User: Which surface of the lysozyme inhibitor LprI-like N-terminal domain-containing protein does this 66-residue minibinder cover?

Target: MKTAILTAAMVLAMPAFAFSQDKCYDDAKDQAALNECADAAFKKSDMKLNELYKQIEARLNDDADAKKLLIQAQRDWVKFRDAECSFQTAEAAGGSMMPMLVAQCMDSLAQARVKDFEGYLNCEEGDMSCPVPAAN

Starting binder: VPLTDKVKFDIAELVYEFSKDPDLAGELRSRFRSLSAPDQDILVEYLKDALGPKLFAAFLKAVRSD

Expert: It covers the target's loop from Ala93 to Ser96, the helical stretches on either side, and a neighboring patch around Asp30, Gln31 and Leu34. All structures and outcomes here are computed predictions, not measurements. Each step is compared with the template, meaning the best design so far.

User: The backbone of binder Ala50, in helix 3, hydrogen-bonds to the backbone of target Ser96 and Met97. Does A50V reduce affinity?

Expert: No, predicted affinity increases, and A50V enters the template. Valine keeps those bonds and also rests against target Met97. Its branched, nonpolar side chain probably helps by covering more of that hydrophobic surface.

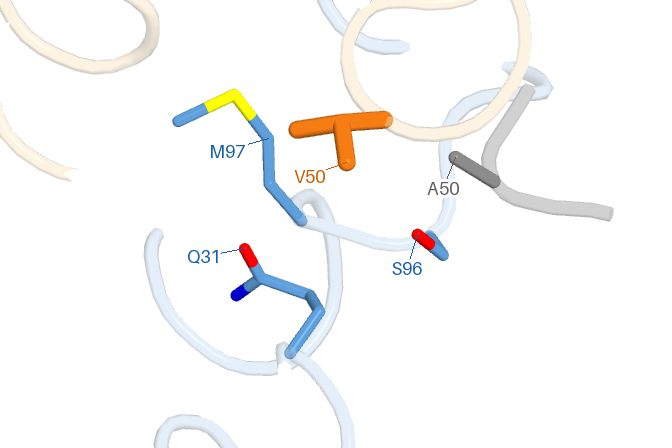
A50V beside target Gln31, Ser96 and Met97, with the old side chain gray, the new one orange and target residues blue. In every panel, a dashed line is a polar contact in that particular model; the text goes by what most predictions agree on, which may be fewer bonds.

User: Binder Phe9, in helix 1, lies against target Ala28, Lys29, Asp30 and Leu34. Does the binder attach better after F9M?

Expert: No, it is predicted to attach less well, so Phe9 stays. Methionine loses target Ala28. Elsewhere, binder Glu13 gains contact with target Met100, while binder Ala12 leaves target Met97. A flexible chain may cover this patch less fully than a flat ring.

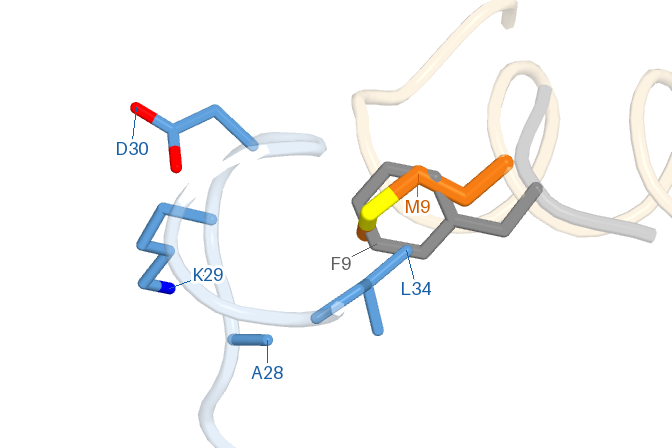
F9M with target Ala28, Lys29, Asp30 and Leu34.

User: Binder Asp49, in helix 3, hydrogen-bonds to target Ser96 through both backbone and side chain. Does D49Y improve complementarity?

Expert: No, modelled binding worsens greatly, and the swap is dropped. The variant cannot be placed reliably on the target. A bulky ring probably cannot reproduce the short carboxylate's fit to the serine.

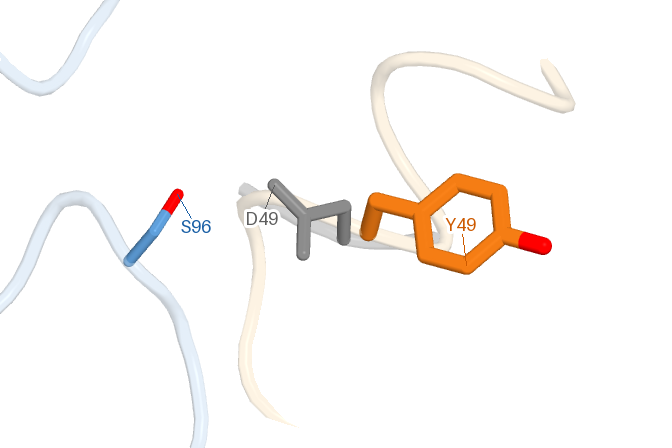
D49Y laid onto the earlier design's pose, beside target Ser96.

User: Binder Phe9 covers the target patch from Ala28 to Leu34, while binder Pro53, in helix 4, grazes target Ala93 and Gly94. Does F9L+P53N reduce affinity?

Expert: Yes, predicted affinity decreases, and neither swap is kept. Leucine retains target Asp30 and Leu34 but loses Ala28 and Lys29, and asparagine only brushes target Ala93. Binder Ala12 also loses target Met97. Reduced coverage at position 9 is a plausible cause, though the swaps' effects cannot be separated.

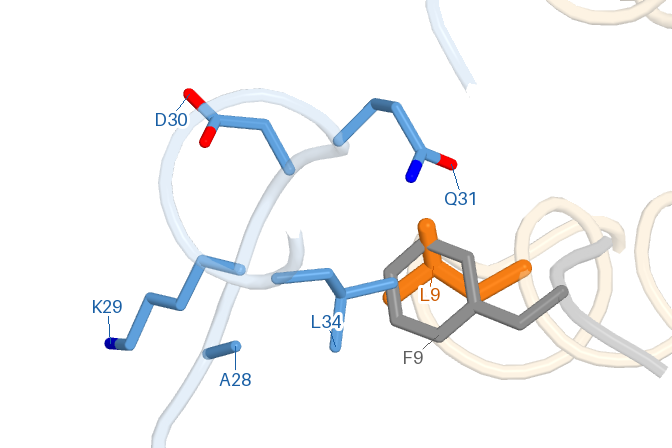
F9L with target Ala28, Lys29, Asp30, Gln31 and Leu34.

User: Binder Tyr16, in helix 1, hydrogen-bonds to the backbone of target Gln88 and leans on target Leu101. Is attachment better after Y16L?

Expert: No, it is predicted to be about as before, so the template stands. Leucine keeps the Leu101 contact, but neither it nor binder Lys20 bonds to target Gln88. The pose shifts, with binder Val50 reaching target Gln31 and binder Ala12 leaving target Met97. Hydrophobic bulk may matter more here than the hydroxyl.

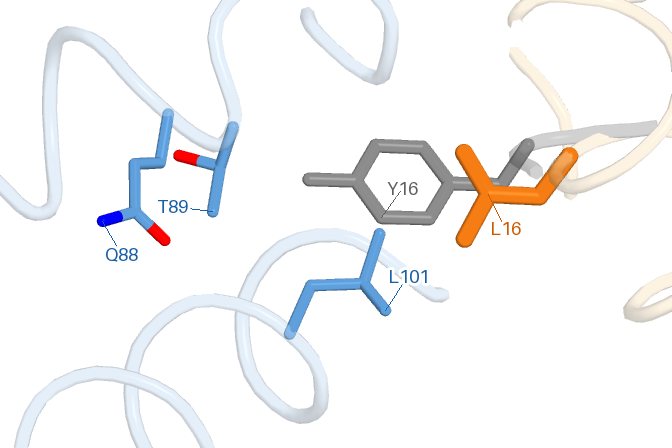
Y16L with target Gln88, Thr89 and Leu101.

User: Binder Glu17, in helix 1, and Ala37, in helix 3, have no lasting contact with the target. Does E17G+A37R improve the fit?

Expert: Yes, computed binding improves, and both swaps join the template. Neither new residue touches the target consistently, although binder Glu13 now meets target Met100. The contacts do not clearly explain the gain, and neither swap can be credited alone.

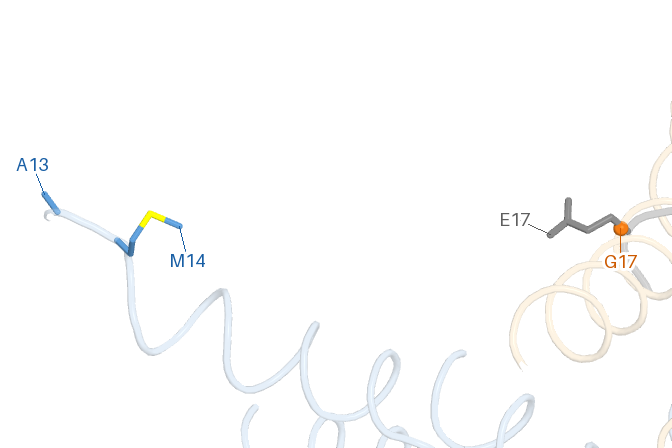
E17G with target Ala13 and Met14.

User: Binder Leu55, in helix 4, sits against target Glu91 and Ala92. Does L55V reduce affinity?

Expert: Yes, predicted affinity falls sharply, so Leu55 stays. Valine touches target Glu91 but misses Ala92, and binder Val50 trades its packing against target Met97 for Gln31. A new salt bridge from binder Lys54 to target Glu91 does not compensate. Valine is probably too short to fill the space.

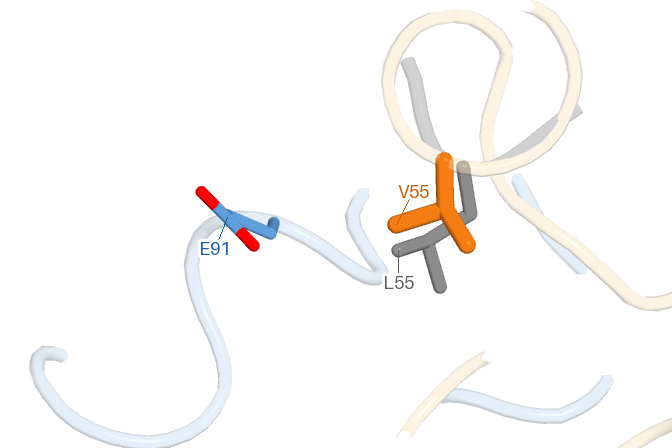
L55V beside target Glu91, with the old binder laid onto the new pose.

User: Binder Leu51, in helix 3, only skims target Glu91, Ala92, Gly95 and Met97. Does the binder attach better with L51P?

Expert: No, it is expected to attach less well, and the swap is set aside. Proline keeps the same light contacts. Binder Lys20 and Lys54 even gain salt bridges to target Glu91, and binder Pro53 meets target Gly94. These contacts do not explain the loss, but proline lacks a backbone amide hydrogen and may disturb the helix.

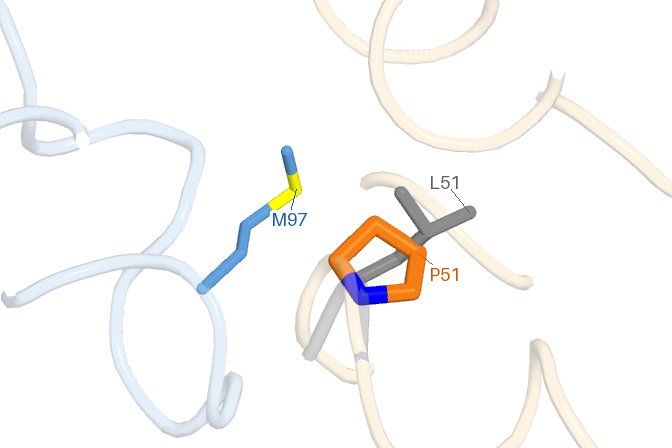
L51P beside target Met97.

User: Binder Lys20, in helix 1, donates a hydrogen bond to the backbone of target Gln88. Does K20Q improve complementarity?

Expert: No, modelled binding worsens, so Lys20 remains. Glutamine loses the bond and merely brushes target Gln88 and Glu91. Lysine's reach and positive charge probably suit this acidic neighborhood better.

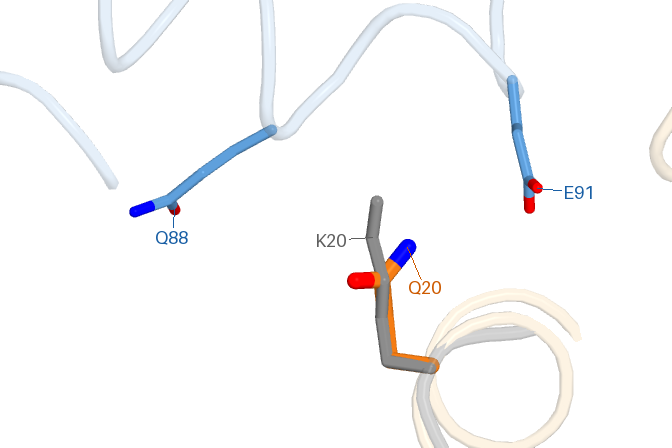
K20Q near target Gln88 and Glu91, with the old binder laid onto the new pose.

User: Binder Glu13, in helix 1, rests against target Met100. Does E13Y reduce affinity?

Expert: No, predicted affinity increases, and the template takes on E13Y. Tyrosine keeps the Met100 contact and adds a hydrogen bond to target Gln104, although binder Ala12 loses target Met97. An aromatic ring is likely a better partner for methionine than a carboxylate, and it carries the hydroxyl out to a polar neighbor.

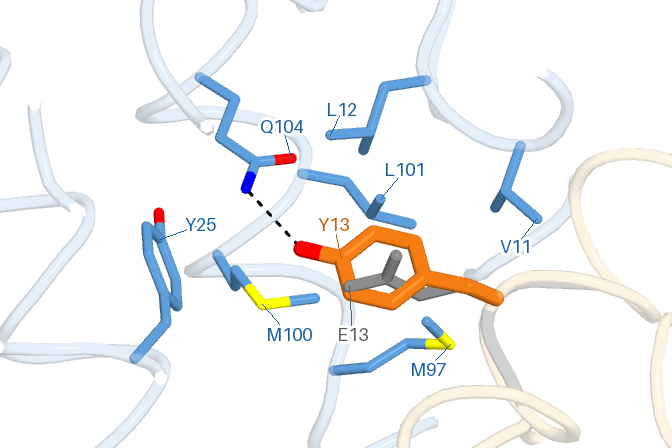
E13Y among target residues including Met97, Met100, Leu101 and Gln104, with the old binder laid onto the new pose.

User: Binder Asp10, in helix 1, and Leu24, in helix 2, make no consistent target contact. Is attachment better after D10E+L24Q?

Expert: No, it is predicted to be weaker, and both swaps are dropped. Glutamate grazes target Met14 and Ala16, glutamine finds no steady partner, and binder Ala12 regains target Met97. These contacts reveal neither the cause nor which swap is responsible.

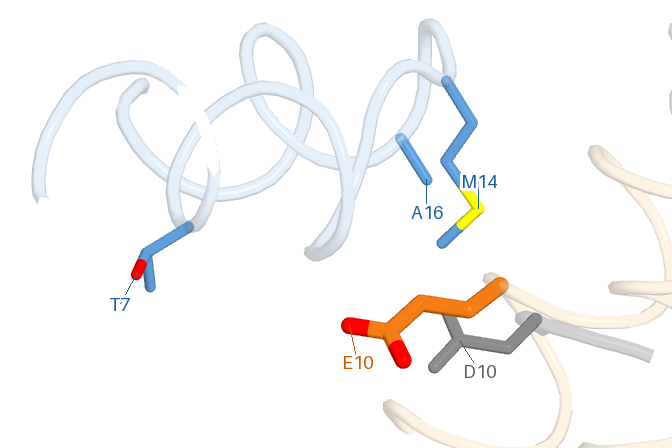
D10E with target Thr7, Met14 and Ala16.

User: Binder Ser19, in helix 1, hydrogen-bonds to target Glu91. Does S19Q improve the fit?

Expert: No, computed binding becomes far worse, so Ser19 stays. No dependable bound arrangement emerges. Glutamine can also donate hydrogen bonds, but its extra length may misplace the donor where serine fits closely.

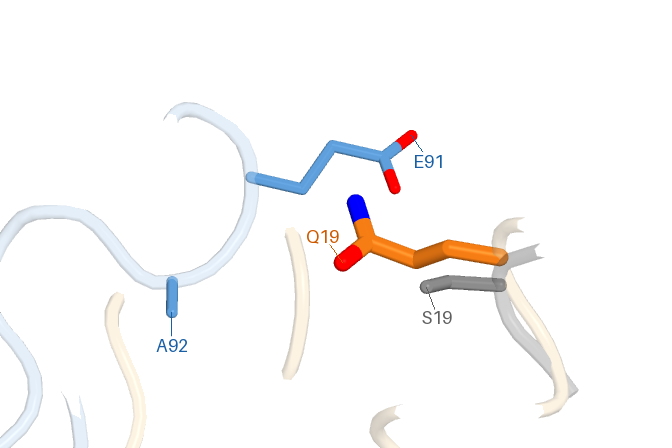
S19Q laid onto the earlier design's pose, near target Glu91 and Ala92.

User: Binder Phe9 still covers target Ala28, Lys29, Asp30 and Leu34. Does F9R reduce affinity?

Expert: Yes, predicted affinity decreases, and the template is unchanged. Arginine keeps only Leu34 from that patch, while forming a salt bridge with target Asp26 and a hydrogen bond to the backbone of target Tyr25. Binder Ala12 regains target Met97. The polar links apparently do not repay the loss of the ring's broad packing.

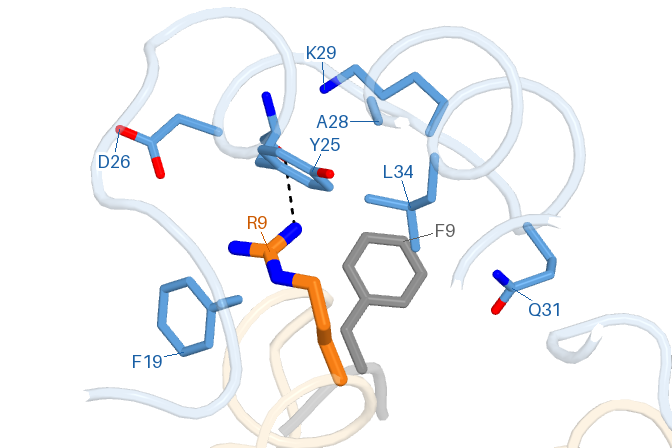
F9R among target residues including Tyr25, Asp26, Ala28, Lys29 and Leu34.

User: S19R replaces the binder serine that hydrogen-bonds to target Glu91. Does the binder attach better?

Expert: No, it is predicted to attach less well, and serine is retained. Arginine forms a salt bridge with target Glu91, and binder Ala12 again meets target Met97. With glutamine also unfavorable, the site seems to prefer a small side chain, though arginine's charge may offset some of the cost of its size.

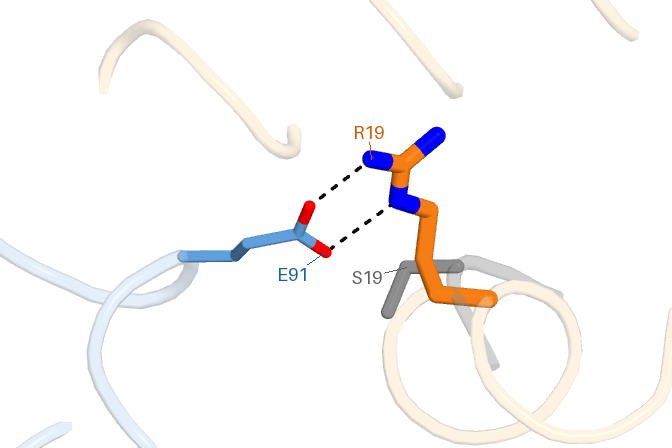
S19R beside target Glu91.

User: L55Q replaces the binder leucine nestled against target Glu91 and Ala92. Does it improve complementarity?

Expert: No, modelled binding worsens greatly, and Leu55 is kept. The prediction leaves this variant's placement uncertain. Glutamine has length but is polar, while valine is nonpolar but short, which suggests that the position needs both reach and hydrophobicity.

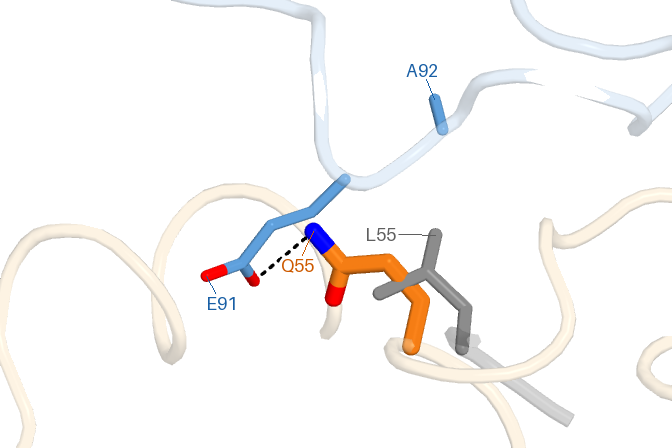
L55Q laid onto the earlier design's pose, near target Glu91 and Ala92.

User: Binder Tyr16 spans the backbone of target Gln88 and the side of target Leu101. Does Y16A reduce affinity?

Expert: Yes, predicted affinity drops steeply, so Tyr16 stays. Alanine touches target Met97 and Leu101, and binder Ala12 regains Met97, but the tyrosine's hydrogen bond is gone. Leucine also lacks that bond yet holds level on an earlier template, so lost bulk is the likelier cause.

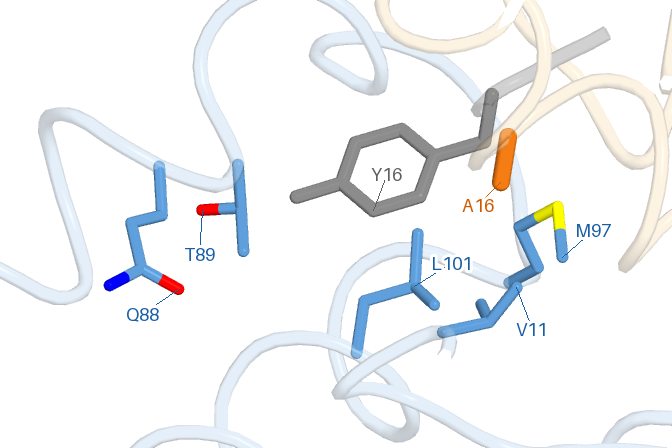
Y16A with target Val11, Gln88, Thr89, Met97 and Leu101.

User: Binder Asp5, in helix 1, makes only glancing contact with target Lys29. Is attachment better after D5W?

Expert: No, it is predicted to be far weaker, and the swap is discarded. Tryptophan settles against target Lys29 and Asp30, the pose shifts, and binder Phe9 loses those same residues while meeting target Met100. The large ring seems to compete with Phe9 for its patch.

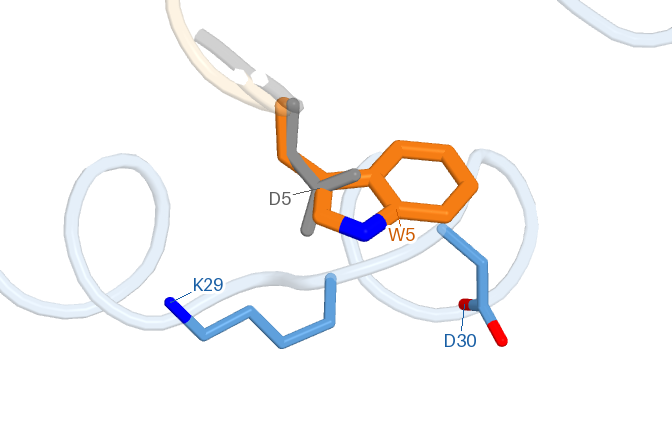
D5W with target Lys29 and Asp30.

User: Which design ranks best overall?

Expert: The template carrying A50V+E17G+A37R+E13Y. It is predicted to bind far better than the start, and its interface is modelled with confidence.

Final binder: VPLTDKVKFDIAYLVYGFSKDPDLAGELRSRFRSLSRPDQDILVEYLKDVLGPKLFAAFLKAVRSD

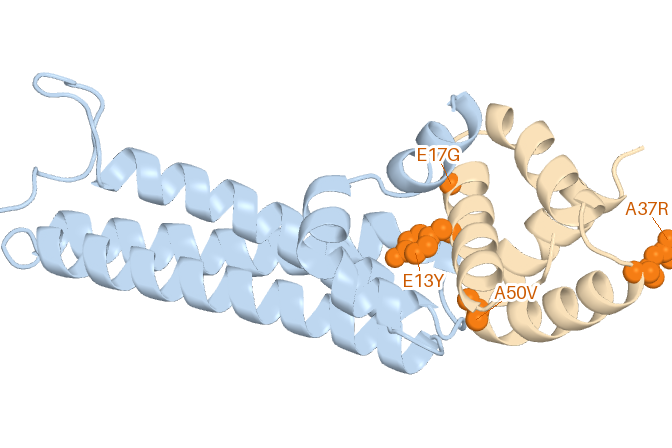
The whole final complex, with the target pale blue, the binder pale orange and side chains that differ from the start as orange spheres.

User: What does this target want from a binder?

Expert: Along binder helix 1, the predictions favor large side chains with broad nonpolar faces. Phe9 covers target Ala28, Lys29, Asp30 and Leu34, and binder Tyr13 pairs with target Met100 and Gln104. Position 16 needs bulk against target Leu101, from tyrosine or leucine. Farther along, they favor a small hydrogen-bond donor, Ser19, for target Glu91, and a long positive one, Lys20, for the backbone of target Gln88.

In helices 3 and 4, they favor binder Asp49 bonded to target Ser96, binder Val50 combining backbone bonds with packing against target Gln31 and Met97, and binder Leu55 reaching target Glu91 and Ala92. Binder Gly17 and Arg37 are supported only as a pair.

The predictions argue against bulky rings at binder positions 5 and 49, long side chains at 19, a tiny one at 16, a shorter or polar one at 55, and proline at 51. They also caution against judging a variant by its new salt bridges, since every variant that gains one here ranks below its template.